Student: The target is an SseB family protein from Nocardioides, possibly one domain of it: MIRDNAVLRSEIQLVHAGVADGESLVESLRRSELLVPSAADGAPLTTELDGVLWVLAFTSEQALAVYADARGAVTRSTYFLTLPGSLLQDVALPALGRPGGIAVDLGSAFPMLFPAAEPVVEAVA

The starting nanobody is: QVQLVESGGGLVQAGGSLRLSCAASGRVSSIIIMGWFRQAPGKERDIVAAIFLRDGLTYYADSVKGRFTISRDNAKNTVYLQMNSLKPEDTAVYYCNAQGPRGPGEPTGQSWGQGTQVTVSS

Where do they meet?

Tutor: Numbering each chain sequentially, the binder's CDR3 lies along the target's Y79–T82 strand, while CDR2 covers target S86, L87 and V91 and reaches D41. All structures and binding changes here are computed, with no measurement to confirm them.

Student: Do binder replacements I32A and Q110H weaken or strengthen the grip?

Tutor: They are predicted to strengthen it, and both are kept. In CDR1, A32 gives up isoleucine's packing on target G42 and L81, while CDR3's H110 still only grazes T82. Neither explains the gain directly, though binder D62 acquires a salt bridge with target R30.

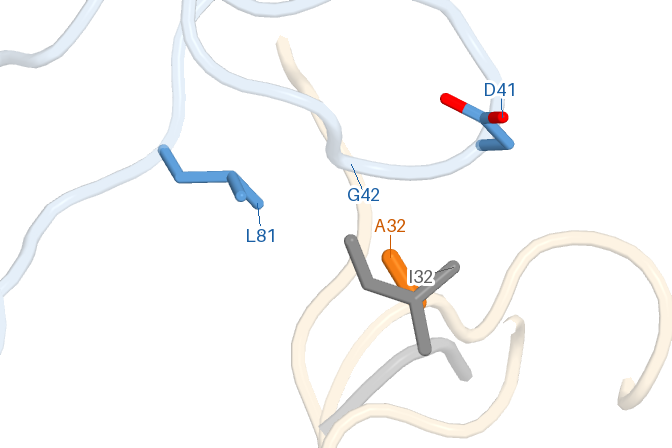
I32A near target D41, G42 and L81, with the old side chain gray, the new one orange and target residues blue. Dashes in these pictures mark polar contacts in a single prediction; a bond that most other predictions lack is treated as absent in the text.

Student: Rate G103R with P104I: helps, hurts, or neutral?

Tutor: Helps, by prediction, and both carry forward. Where glycine made little contact, CDR3's R103 rests against target R76 and Y79. I104 keeps proline's contacts with target T75 and F80, loses R76, and adds E61, L64 and A65. Its branched hydrocarbon probably suits this largely nonpolar patch.

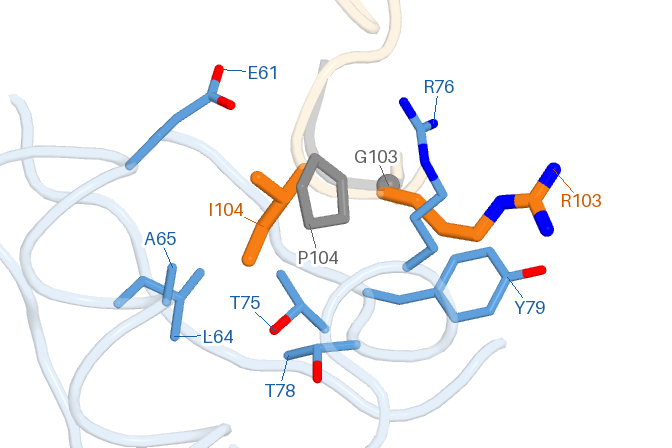
G103R and P104I near target E61, L64, A65, T75, R76 and Y79.

Student: Would R54E with I104K hurt how the binder sticks?

Tutor: Yes, it's predicted to hurt. CDR2's E54 turns a salt bridge with target D41 into a meeting of like charges, and K104 loses isoleucine's packing. Either could be responsible.

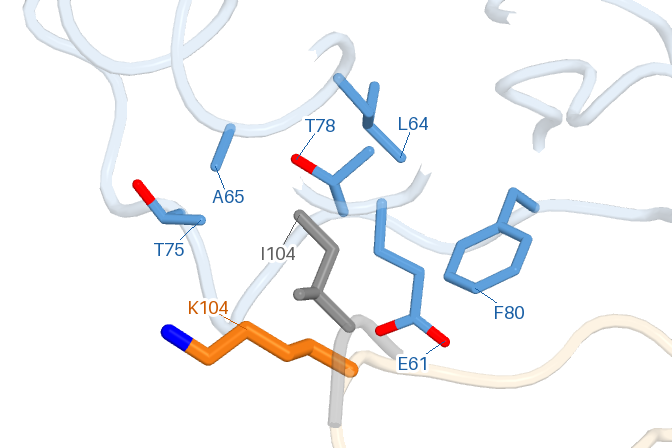
I104K near target E61, L64, A65, T75 and F80.

Student: What do F52I and I104R do to the grip?

Tutor: They weaken it greatly in the model. CDR2's residue 52 shifts from target L87 to V91. R104 forms a salt bridge with target E61 but abandons the nonpolar patch, apparently a poor trade.

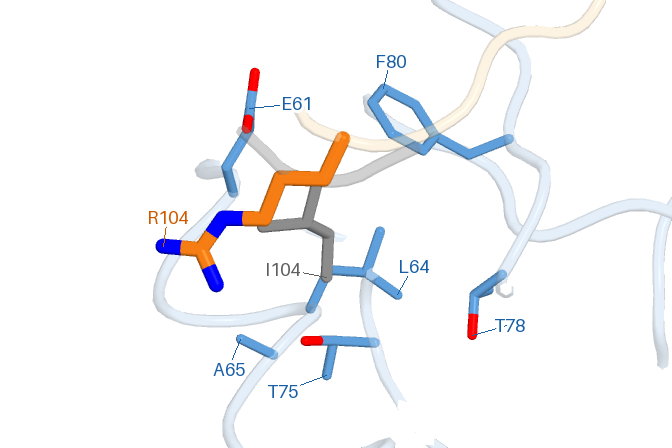
I104R near target E61, L64, A65, T75 and F80.

Student: How do R102G and R103H rate?

Tutor: They hurt predicted binding. G102 keeps the backbone hydrogen bond to target F80, but loses arginine's packing there and its salt bridge with E61. H103 stays on target Y79 and hydrogen-bonds to R76's backbone, evidently without compensating.

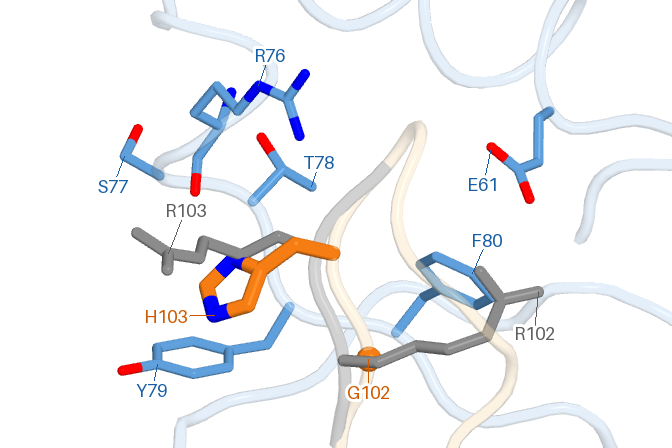
R102G and R103H near target E61, R76, Y79 and F80.

Student: Would I33R, T58L, R102L and I104V hurt?

Tutor: Yes, badly, according to the prediction. Previously, binder R102 and I104 gripped target E61 and F80, while I33 and T58 lay lightly on the target. This variant has no reliable docked arrangement, so its contacts cannot identify a cause.

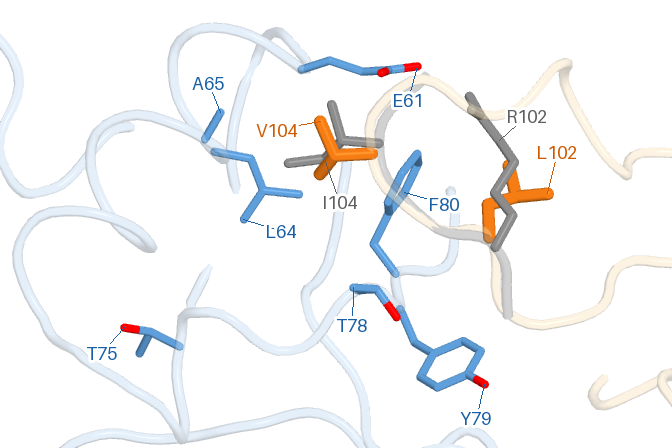
R102L and I104V with target E61, L64, A65, T75 and F80.

Student: Do R54K, Q99E, R103L and H110F weaken or strengthen it?

Tutor: They are expected to weaken it. K54 loses the salt bridge to target D41 here, and E99 keeps its hydrogen bond to T82's backbone but leaves L81. L103 trades target R76 for S77, and F110 finds no lasting partner. The losses may add up.

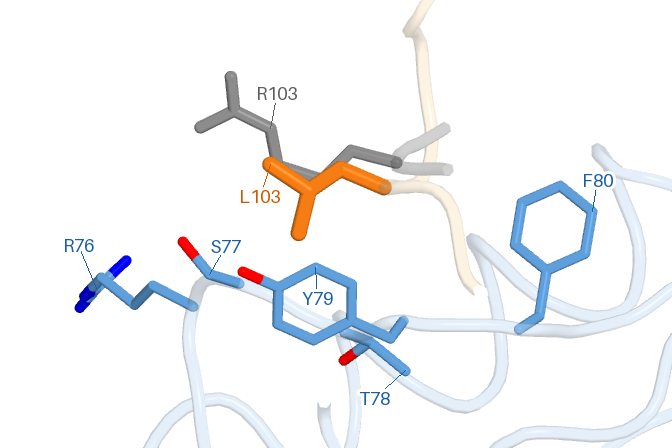
R103L near target R76, S77 and Y79.

Student: Rate Q99H with R103Q.

Tutor: Hurts predicted binding considerably. H99 moves from target L81 to L83, still bonding to T82's backbone, and Q103 retains R76 and Y79. Those modest changes hardly explain the drop, although binder I47, F52 and R54 also lose packing.

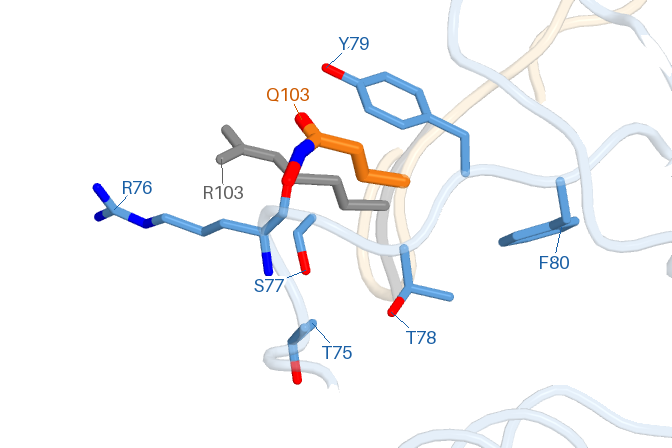
R103Q near target R76, Y79 and F80.

Student: Would L57F with Y59L hurt?

Tutor: Yes, a large loss is predicted. In CDR2, F57 shifts from target V91 to A95. L59 still meets target L87 and V91, but without tyrosine's reach and hydroxyl it neither packs against S86 nor hydrogen-bonds to it.

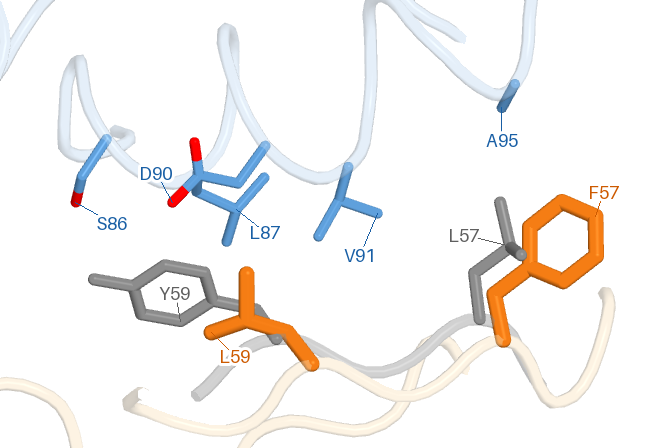
L57F and Y59L near target S86, L87, V91 and A95.

Student: Which way do T58V and H110R move the grip?

Tutor: Neither way; predicted binding is essentially unchanged. V58 brushes target V91 as threonine did, and R110 gains a salt bridge with target E33 to no evident benefit. Neither is kept.

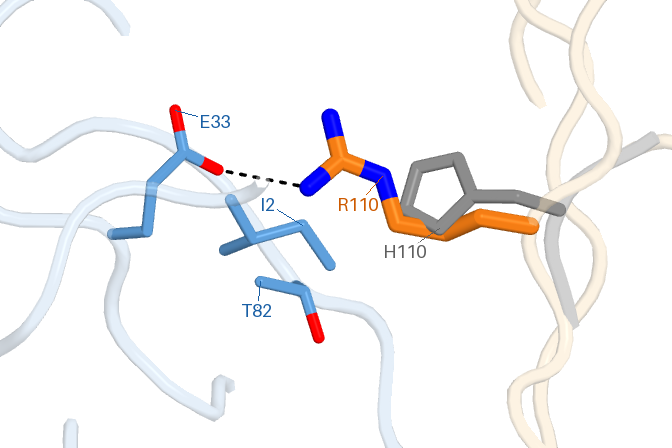
H110R near target I2, E33 and T82.

Student: How would you rate R102Y with R103W?

Tutor: Hurts greatly, in the model. Y102 stays on target F80 but loses the E61 salt bridge, and W103 exchanges R76 for S77. Binder I104 and G105 also lose target E61, so these adjacent bulky rings may displace the loop.

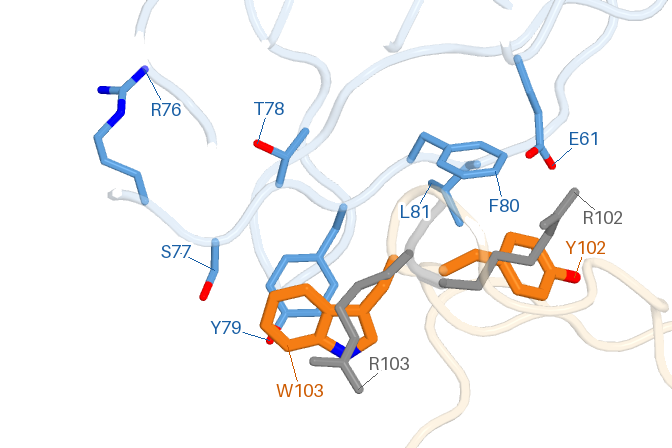
R102Y and R103W near target E61, R76, S77, Y79 and F80.

Student: Would L57A with G100S hurt?

Tutor: No, likely no real effect on predicted binding. A57 nearly loses touch with target V91, suggesting that leucine's contact is dispensable. S100, like glycine, only skims target L81. The best design so far stands.

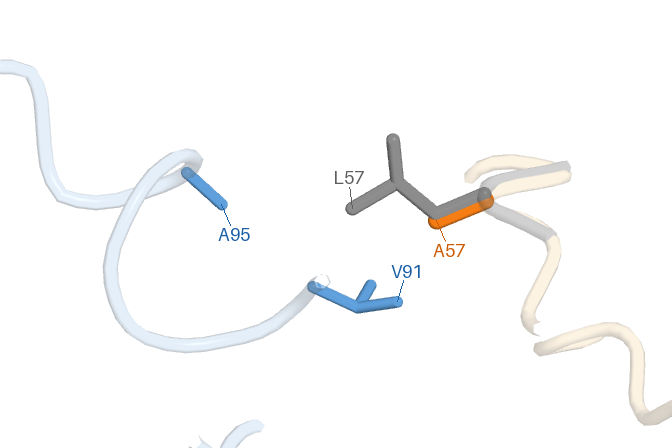
L57A near target V91 and A95.

Student: Do R54K, D55N, T58A and R102F weaken or strengthen the grip?

Tutor: They strengthen it, by prediction, and all carry forward. This time K54 preserves the salt bridge to target D41, while N55 and A58 remain peripheral. F102 gives up target E61 but keeps its backbone bond and packs against both F80 and T82. Binder R103 leaves target R76 and gains a hydrogen bond to Y79. The ring's added packing may help, but no variant isolates it.

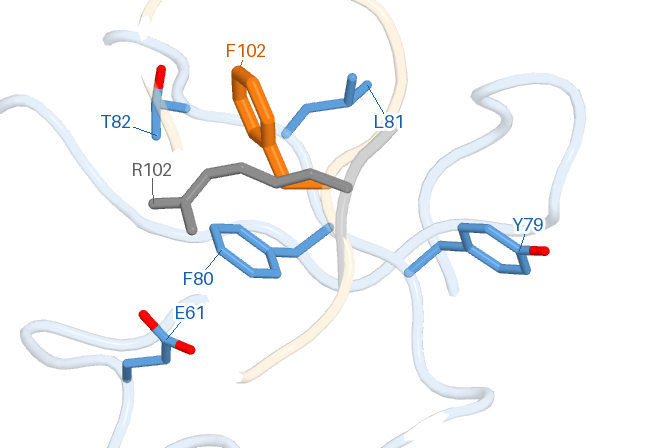
R102F near target E61, F80 and T82.

Student: Rate K54N with Y59L.

Tutor: Hurts predicted binding severely. Neutral N54 cannot form the salt bridge with target D41, and L59 again loses S86. Both variants containing Y59L fall sharply, which implicates the tyrosine, though neither changes it alone.

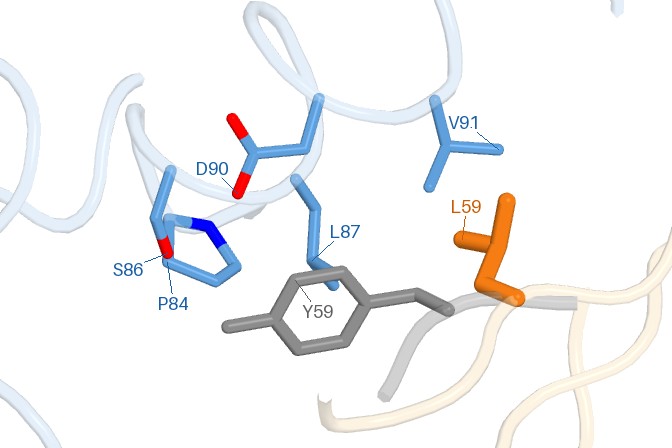
Y59L near target S86, L87 and V91.

Student: Would G100A with I104N hurt?

Tutor: Yes, it's expected to. A100 makes as little contact as glycine. Polar N104 keeps target F80 but loses L64, A65, T75 and T78, including a backbone hydrogen bond to T78. That patch again seems to prefer hydrocarbon.

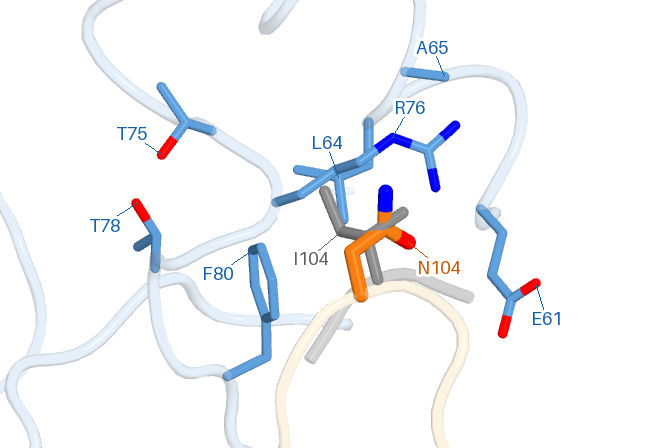
I104N near target L64, A65, T75, T78 and F80.

Student: What do I33W, P101K, F102M and R103E do to the grip?

Tutor: They are predicted to weaken it. W33 leaves target L81 for L83, P84 and L87, and bonds to T82's backbone. K101 adds a hydrogen bond to target A40's backbone, and E103 retains Y79. However, M102 loses target T82, and binder D46 and K54 lose packing, which may outweigh the gains.

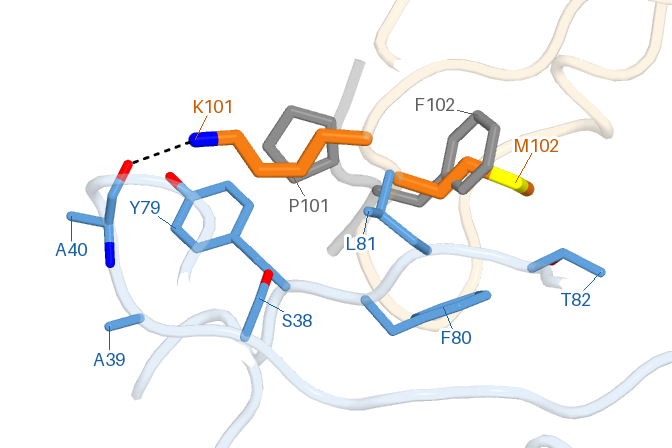
P101K and F102M near target A40, Y79, F80 and T82.

Student: Which design is best overall?

Tutor: The one carrying I32A, R54K, D55N, T58A, R102F, G103R, P104I and Q110H. It has a confidently modelled interface and far better predicted binding than the start: QVQLVESGGGLVQAGGSLRLSCAASGRVSSIAIMGWFRQAPGKERDIVAAIFLKNGLAYYADSVKGRFTISRDNAKNTVYLQMNSLKPEDTAVYYCNAQGPFRIGEPTGHSWGQGTQVTVSS

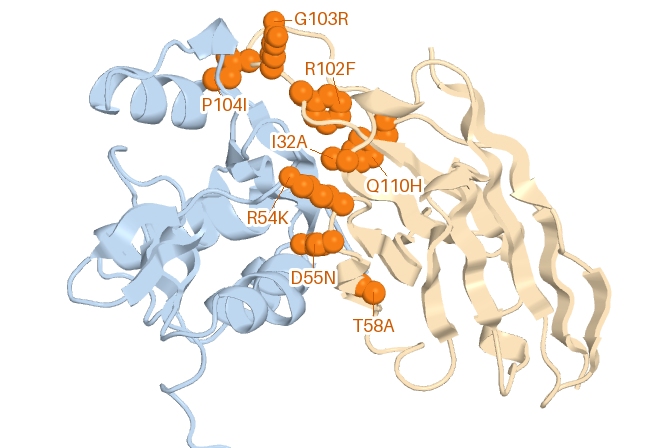
The final complex, with the target pale blue, the binder pale orange and side chains that differ from the start as orange spheres.

Student: So what does this target want from a binder?

Tutor: The predictions favor a CDR3 fitted along target Y79–T82: Q99 bonding to T82's backbone, F102 against F80 and T82, R103 on Y79, and nonpolar I104 against L64, A65, T75 and F80. In CDR2 they favor F52 on target L87, a positive residue at 54 facing target D41, and Y59 hydrogen-bonded to target S86. Binder positions 57, 58 and 110 look more tolerant.

They disfavor charged or polar side chains at binder 104, an acidic or neutral residue at 54, leucine at 59, and the tyrosine–tryptophan pair at 102 and 103. A new salt bridge does not ensure better predicted binding, especially when it costs packing. Because replacements came in groups, these individual preferences remain inferences.